Client: My target is a DUF4176 domain-containing protein from Pseudobutyrivibrio: MENKKWLPLGSVVILDGGIQKLMIVSRGMVIPIRGKEYMFEYGGCVYPQGLVSDRVFYFNEEDIQEVVFKGFADVDDERMEKNLNKWIAEKNIERGKVKLLKGKEQ

The starting design is an 88-residue minibinder: SEELARRDAEEREAMARQLEQAVDLAVRAYRRWREKHGPDPGIRERVVEEFREYANFQIELAPRPEARERMRREAEELIEELRRRLAQ

Co-folded model of the target and the binder:
Amino acid sequence: MENKKWLPLGSVVILDGGIQKLMIVSRGMVIPIRGKEYMFEYGGCVYPQGLVSDRVFYFNEEDIQEVVFKGFADVDDERMEKNLNKWIAEKNIERGKVKLLKGKEQ
Amino acid sequence: SEELARRDAEEREAMARQLEQAVDLAVRAYRRWREKHGPDPGIRERVVEEFREYANFQIELAPRPEARERMRREAEELIEELRRRLAQ
């Protein structure tokens, strides 16, 4: 986890068990599910519609079936990657799973 | 008028093919999930909902109200077909 390689913001993916393209708009999120907090690596919105509501799909690297497009990344993203990896190591929050989101508003 | 009717028919056929292709993608996506993780009614319903959202998006792109209404009816029929195929 300390050296996890993150997909950049703006990456477009298709999830396992899904058909929609999702554009990554957030990384490293804590989501409360039935009174317990879980960490999800990515949040995405439907492409090309974008964030037209508060619909964010939460998922992790293992949920990704295909990376359609890898987003822009420069030194700022490298700094954010280091911060994300440090945050994960320090927080020790349980990793969420997509099945836990059943019934949760997205 | 004859040219406009022909173009309308071509657009209708293209939209129908898009929705039918999406049904096929949805069936394959669920079958791949099932092969990897086992049967899951929740994932089946997610696949159906994703198809509905895709269809609704395509419907909003249709240029005329009568085309949108026709596509809504077709989408509902395809959702029923999708549910049947997911049960197999």

Where does it sit?

Consultant: Mainly on the target loop from Asp16 to Gln20, with Pro48, Gln49, Arg55 and Gln65 also involved. On binder helix 1, Ala26 lies against target Ile19, Ala29 against Gly17, and Trp33 against Asp16 and Gly17. Lys36 forms a salt bridge and His37 a hydrogen bond with Asp16, while Arg32 hydrogen-bonds to Gln65.

On binder helix 2, Arg46 hydrogen-bonds to the backbone of target Asp16, and Glu50 to that of Ile19 and Gln20. Glu53 engages Gln20 and Arg55, and Phe57 covers Pro48 and Gln49.

All structures and binding outcomes here are computed, not measured. Each trial mutates the best design so far, called the reference.

Client: Would V23Y+Y54M compromise the binder's hold on the target?

Consultant: Unlikely; the hold is predicted to tighten. On helix 2, Tyr54 has no lasting contact, whereas Met54 settles against target Ile19 and Gln20, plausibly because a flexible, nonpolar chain fits there. Position 23 stays off the interface, though its share cannot be separated. Binder Leu25 also reaches Ile19, and Arg32 loses its hydrogen bond. Both mutations enter the reference.

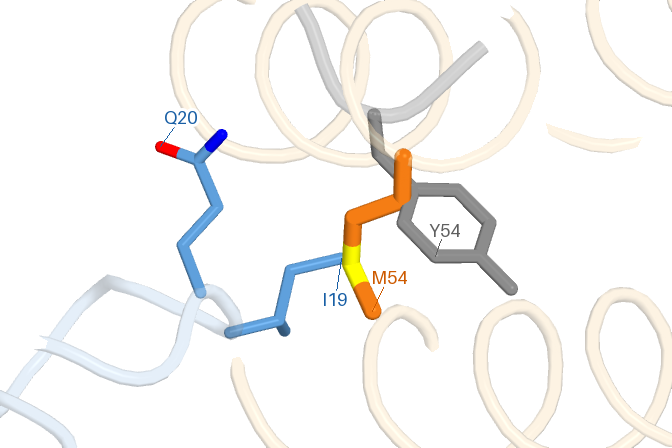
Y54M beside target Ile19 and Gln20, with the old side chain gray, the new one orange and target residues blue. Only one of the repeated predictions is pictured each time, with dashes for its possible hydrogen bonds; the text counts only contacts that most of the models share.

Client: Does R32I+H37R+E50D retain, exceed or fall short of the reference's binding?

Consultant: It is predicted to fall far short, with no reliable placement on the target. The mutations alter the binder's contacts with Gln65, Asp16 and the loop backbone all at once. Aspartate may be too short to make Glu50's hydrogen bonds, but any of the three could be responsible.

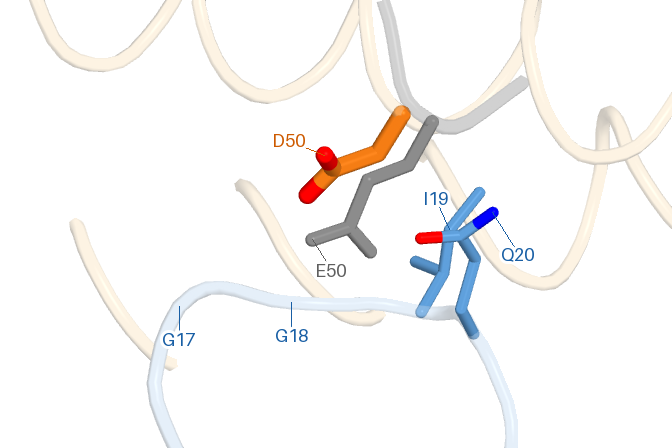
E50D laid onto the earlier design's pose, with target Gly17 through Gln20.

Client: Does R46F+E50P bind more tightly than the reference?

Consultant: No, far less tightly by prediction, and its position is uncertain. In the reference, Arg46 only grazes target Gly17, while Glu50 lies along Gly18, Ile19 and Gln20. Proline cannot supply glutamate's hydrogen bonds and tends to kink helices, making it the likelier culprit, although bulky Phe46 may contribute.

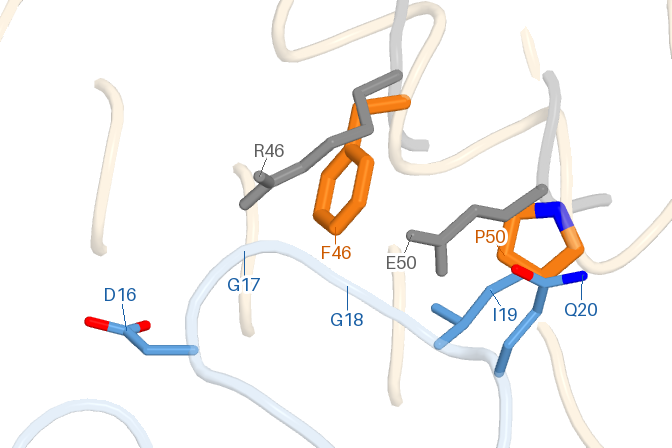
E50P and R46F laid onto the earlier design's pose, with target Asp16 through Gln20.

Client: Would E50Q+F51L+E53L loosen the hold?

Consultant: Yes, a weaker hold is predicted. Gln50 preserves glutamate's contacts, and Leu51 only brushes target Ile19, as phenylalanine does. Leu53, however, gives up the hydrogen bond to target Gln20 and the salt bridge to Arg55. That loss is the likeliest cause, even with binder Ile43 now touching Gly17.

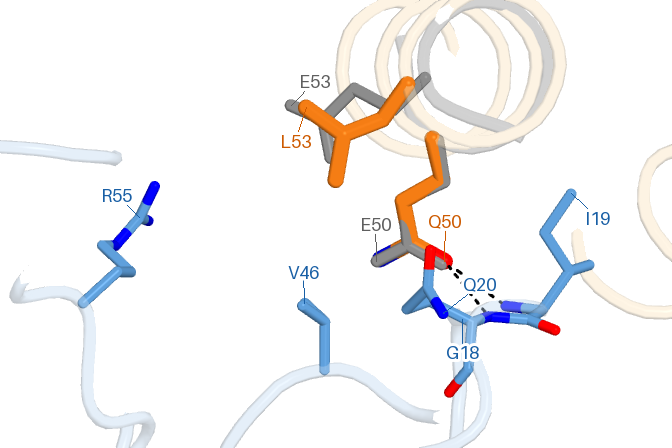
E50Q and E53L with target Gly18, Ile19, Gln20, Val46 and Arg55.

Client: How does A14Q compare with the reference?

Consultant: It is expected to retain about the same binding. Neither alanine nor glutamine at this helix 1 position makes lasting contact with the target, so the reference keeps Ala14.

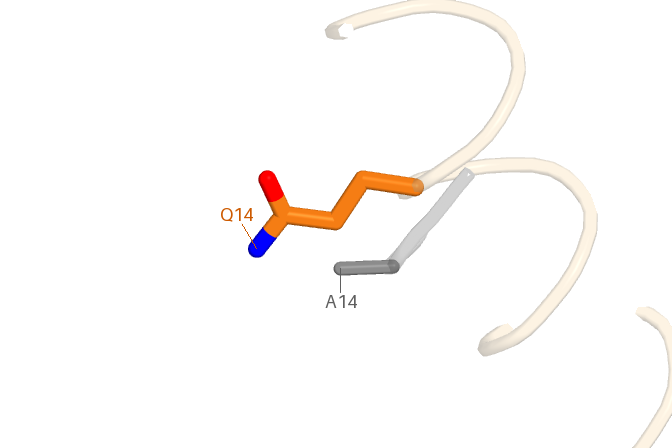
A14Q, with no target residue near enough to draw.

Client: Does R32Y+E53I bind more tightly?

Consultant: No, it is predicted to bind far less tightly, and no dependable pose emerges. Binder Arg32 rests against target Gln65, and Glu53 pairs with Gln20 and Arg55. Isoleucine offers neither charge nor a hydrogen-bonding side chain, which may explain part of the drop, but tyrosine's share is unknown.

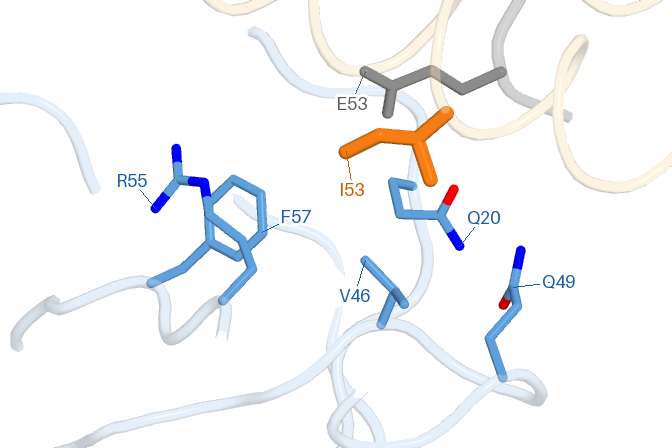
E53I with target Gln20, Val46, Gln49, Arg55 and Phe57.

Client: Would R32T+M54F compromise the hold?

Consultant: Yes, severely, according to the prediction, which cannot place this variant with confidence. A rigid ring may fit poorly where Met54 meets target Ile19 and Gln20, consistent with the original tyrosine making no stable contact. Yet short Thr32 may also lose touch with Gln65.

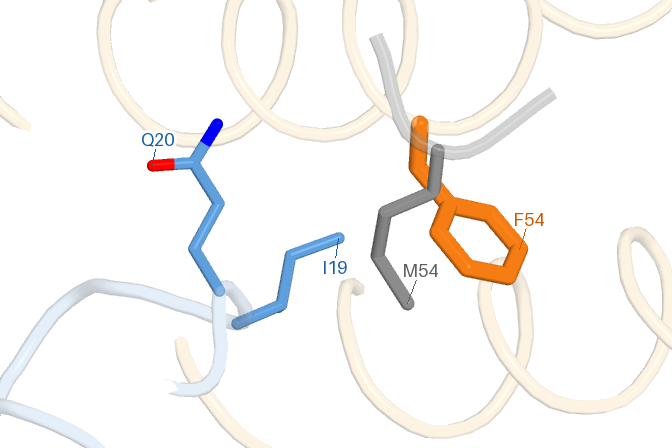
M54F beside target Ile19 and Gln20.

Client: Does R32N+E50M+F51Y retain, exceed or fall short?

Consultant: It roughly retains the predicted binding, but in a shifted pose. Met50 loses the backbone hydrogen bonds and, along with Tyr51, leans on target Ile19, while Asn32 only skims Gln65. Binder Trp33 and His37 release their contacts with the loop. In exchange, binder Leu25 meets target Ile14, Ala29 meets Gly17, and Arg28 forms a salt bridge with Glu66. These gains may offset the losses, and the reference stands.

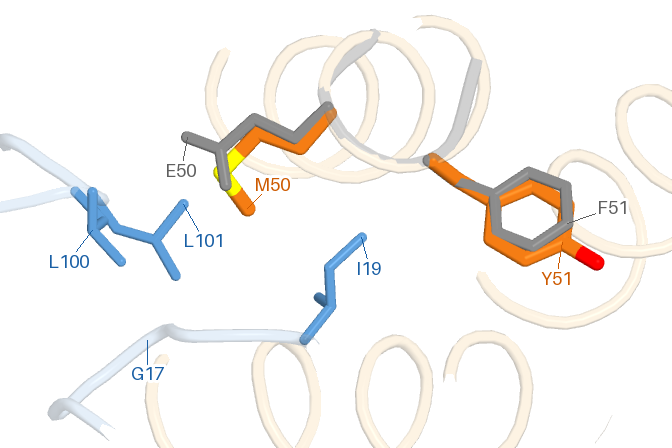
E50M and F51Y, with the old binder laid onto the new pose, near target Gly17, Ile19, Leu100 and Leu101.

Client: Does R32L+E53Q bind more tightly?

Consultant: No, less tightly, as modelled. Leu32 hardly reaches target Gln65, Gln53 holds neither Gln20 nor Arg55, and binder Met54 slips off Gln20. Glutamine is about glutamate's size but neutral, suggesting that position 53 needs the charge, although Leu32 clouds that inference.

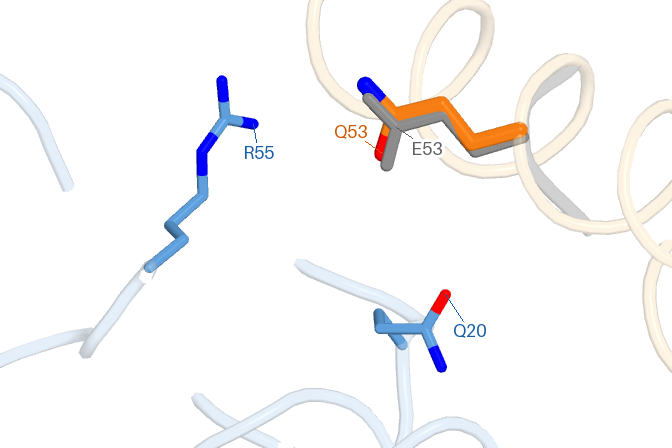
E53Q with target Gln20 and Arg55.

Client: Would H37R+F57L weaken the hold?

Consultant: Yes, that is the prediction. Arg37 turns a hydrogen bond with target Asp16 into a salt bridge, and binder Ile43 gains Gly17. But Leu57 keeps only Pro48, losing Gln49, while binder Arg32 leaves Gln65 and Met54 leaves Gln20. The lost packing may outweigh the new charge pair.

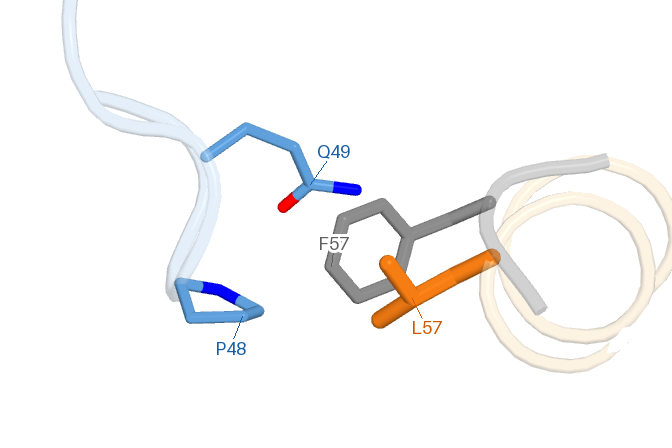
F57L beside target Pro48 and Gln49.

Client: How does R46N measure up to the reference?

Consultant: It exceeds it in predicted binding. Where Arg46 only grazes target Gly17, Asn46 hydrogen-bonds to its backbone, and binder Ile43 also closes on Gly17. Glycine leaves the backbone accessible, which probably suits a short amide. This mutation comes alone, so it earns the credit, and it joins the reference.

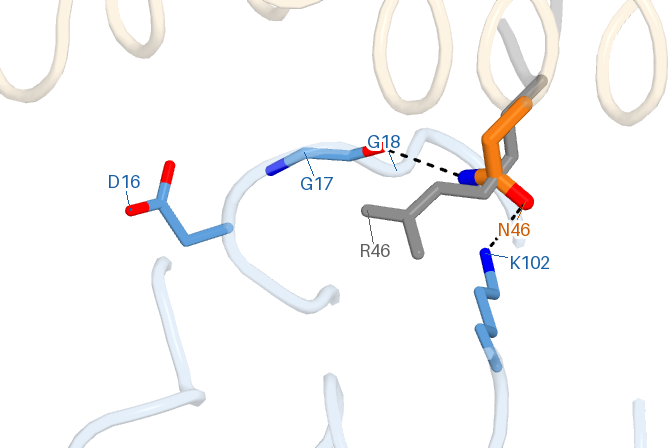
R46N with target Asp16, Gly17, Gly18 and Lys102.

Client: Does L25Q+V47I bind more tightly?

Consultant: Yes, more tightly, the prediction says. On helix 2, Val47 is only just in reach of target Gly17 and Ile19, whereas Ile47 sits firmly against Gly17, its extra carbon perhaps filling a gap. Gln25 touches Ile19 just as leucine does. Neither is tested alone, and both carry forward.

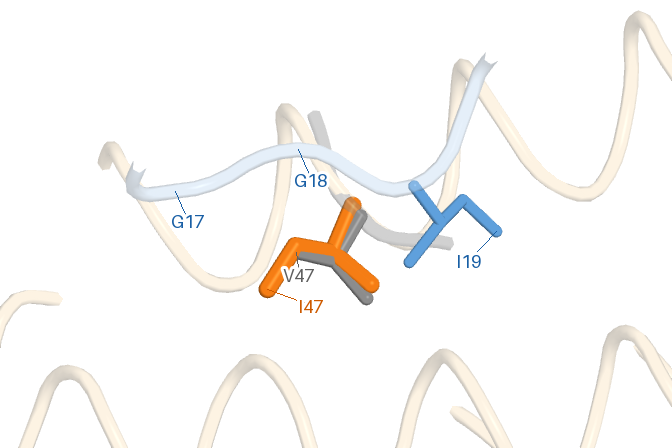
V47I beside target Gly17, Gly18 and Ile19.

Client: Would R64D+R68Q compromise the hold?

Consultant: Unlikely; the computed hold stays about the same. Binder position 64 is in a loop and 68 on helix 3, both off the interface before and after. The charge change seems to matter little there, and neither mutation is kept.

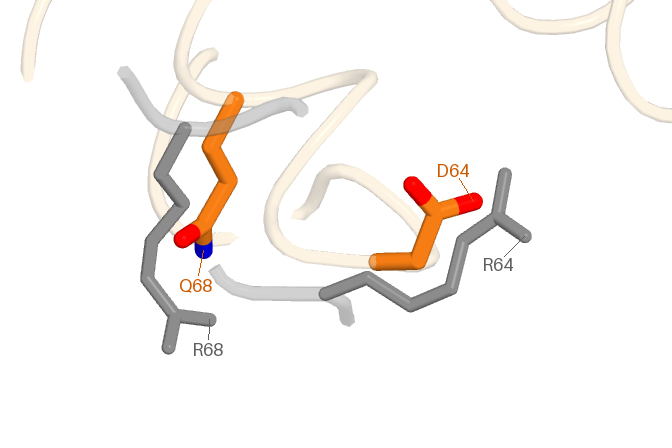
R64D and R68Q, with no target residue close enough to show.

Client: Does A22I+F57W retain, exceed or fall short?

Consultant: It is predicted to retain roughly the same binding. Ile22, like alanine, only brushes target Ile19. Trp57 keeps Gln49 but loses Pro48, and binder Gln25 comes off Ile19. The added bulk brings no apparent benefit, so the reference is unchanged.

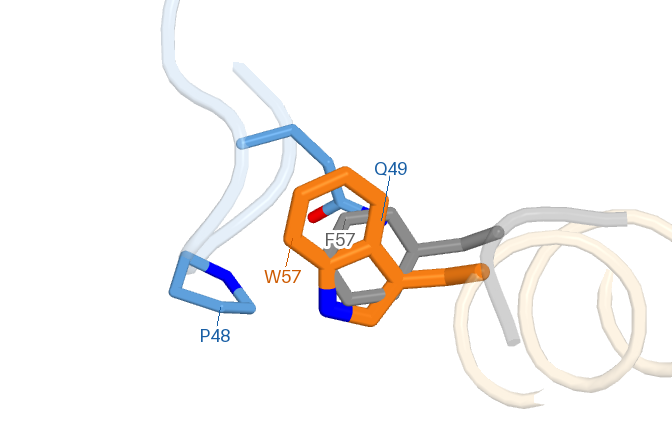
F57W beside target Pro48 and Gln49.

Client: Does F57H bind more tightly?

Consultant: No, about as tightly in the prediction. His57 also stays against target Gln49 and lets go of Pro48, suggesting that a flat ring beside Gln49 is sufficient. Phe57 remains in the reference.

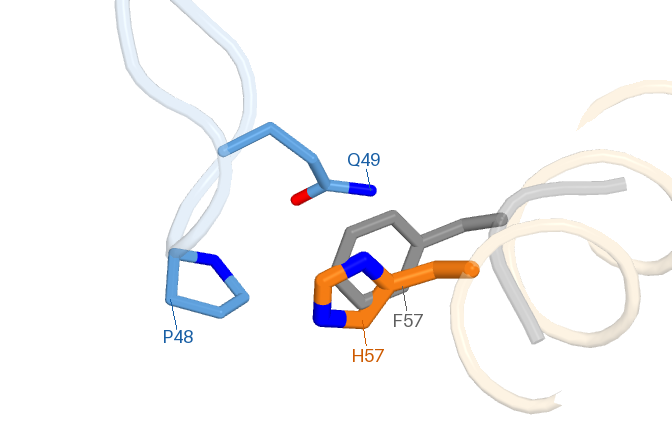
F57H beside target Pro48 and Gln49.

Client: Would E74K+R85E loosen the hold?

Consultant: Unlikely; little change is expected. Both charge reversals lie on binder helix 3, without lasting target contact either way. Binder Gln25 loses its touch on target Ile19, at no evident cost. Neither mutation carries forward.

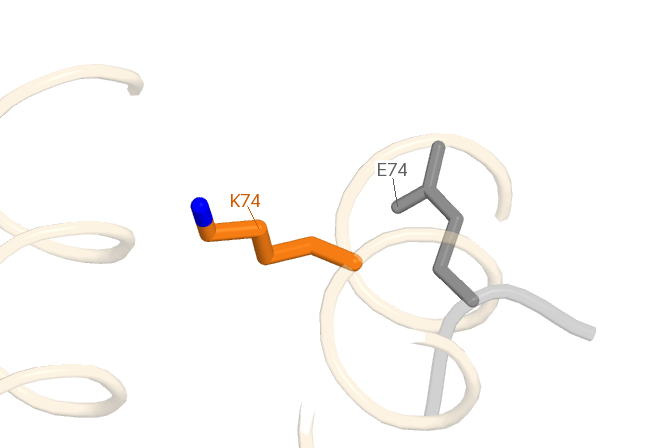
E74K, with no target residue within drawing range.

Client: Where does A26L+I43P stand against the reference?

Consultant: It falls far short in predicted binding, with no trustworthy pose. Binder Ala26 sits against target Ile19, where leucine may not have room. Proline replaces Ile43, which rests on Gly17, and could distort helix 2. Either might account for the drop.

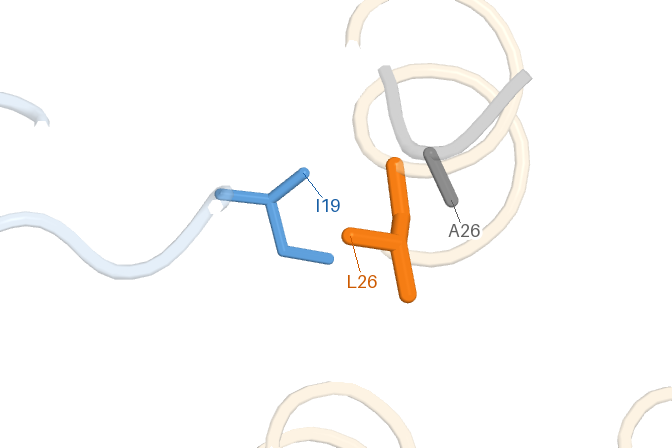
A26L laid onto the earlier design's pose, beside target Ile19.

Client: Does A29M+R32H+E50L bind more tightly?

Consultant: No, far less tightly as computed, and its placement is unresolved. Methionine may crowd the loop where binder Ala29 skims target Gly18 and Ile19, and His32 alters the contact with Gln65. Leu50 cannot make glutamate's hydrogen bonds, but the Met50 variant manages without them in a shifted pose, so that loss may not be the whole explanation.

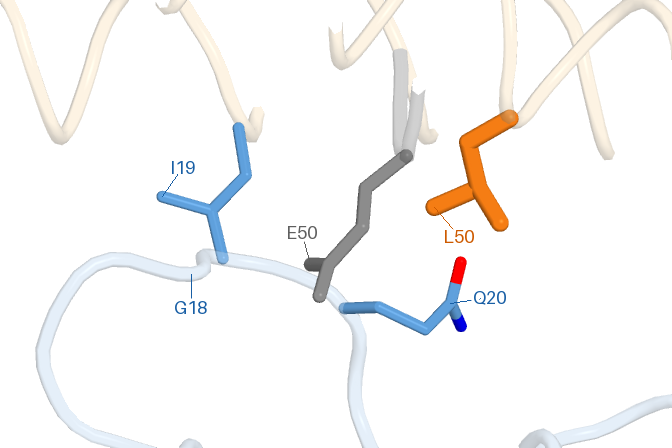
E50L with target Gly18, Ile19 and Gln20.

Client: Would M15G+Q25A+E77R compromise the hold?

Consultant: Unlikely; it is predicted to tighten. Ala25 still lies against target Ile19, so a long side chain seems unnecessary there. Binder positions 15 and 77, on helices 1 and 3, stay off the interface. The contacts do not explain the gain. All three mutations enter the reference.

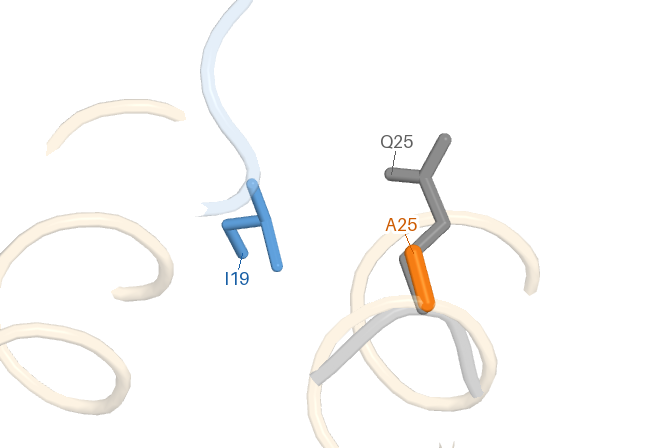
Q25A beside target Ile19.

Client: Which design comes out best overall?

Consultant: That last variant, with a confidently modelled interface and far better predicted binding than the start. It carries M15G+V23Y+L25A+R46N+V47I+Y54M+E77R: SEELARRDAEEREAGARQLEQAYDAAVRAYRRWREKHGPDPGIRENIVEEFREMANFQIELAPRPEARERMRREAERLIEELRRRLAQ

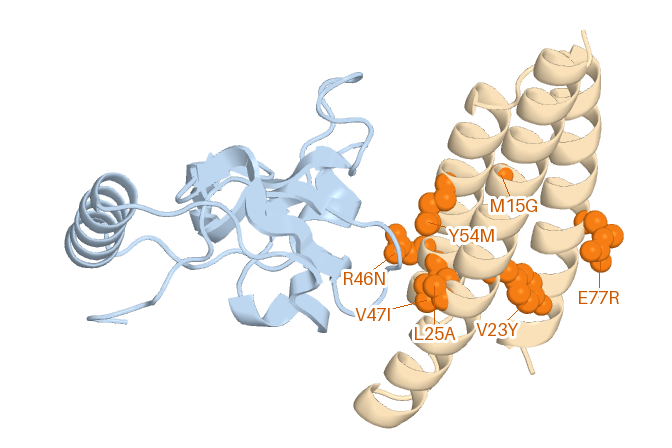
The final complex, with the target pale blue, the binder pale orange and side chains that differ from the start as orange spheres.

Client: So what does this target want from a binder?

Consultant: The predictions favor a close fit around the target's Asp16 to Gln20 loop. At Gly17, that means a short hydrogen-bonding side chain at binder position 46, the best-isolated gain, flanked by nonpolar Ile43 and Ile47. At Ile19, they favor small Ala25 and Ala26 with flexible Met54. Binder Trp33, Lys36 and His37 supply packing, positive charge and a hydrogen bond to Asp16.

Position 50 reaches the loop backbone with glutamate, and glutamine makes the same contacts. Position 53 appears to need a negative charge facing target Gln20 and Arg55, and position 57 accepts several aromatic rings beside Gln49. Arg32, against Gln65, is prudent to keep, though it is never changed alone.

The predictions argue against proline at binder positions 43 or 50, neutral residues at 53, a ring at 54, and added bulk at 26 or 29. Those warnings all come from combined mutations, so each is an inference.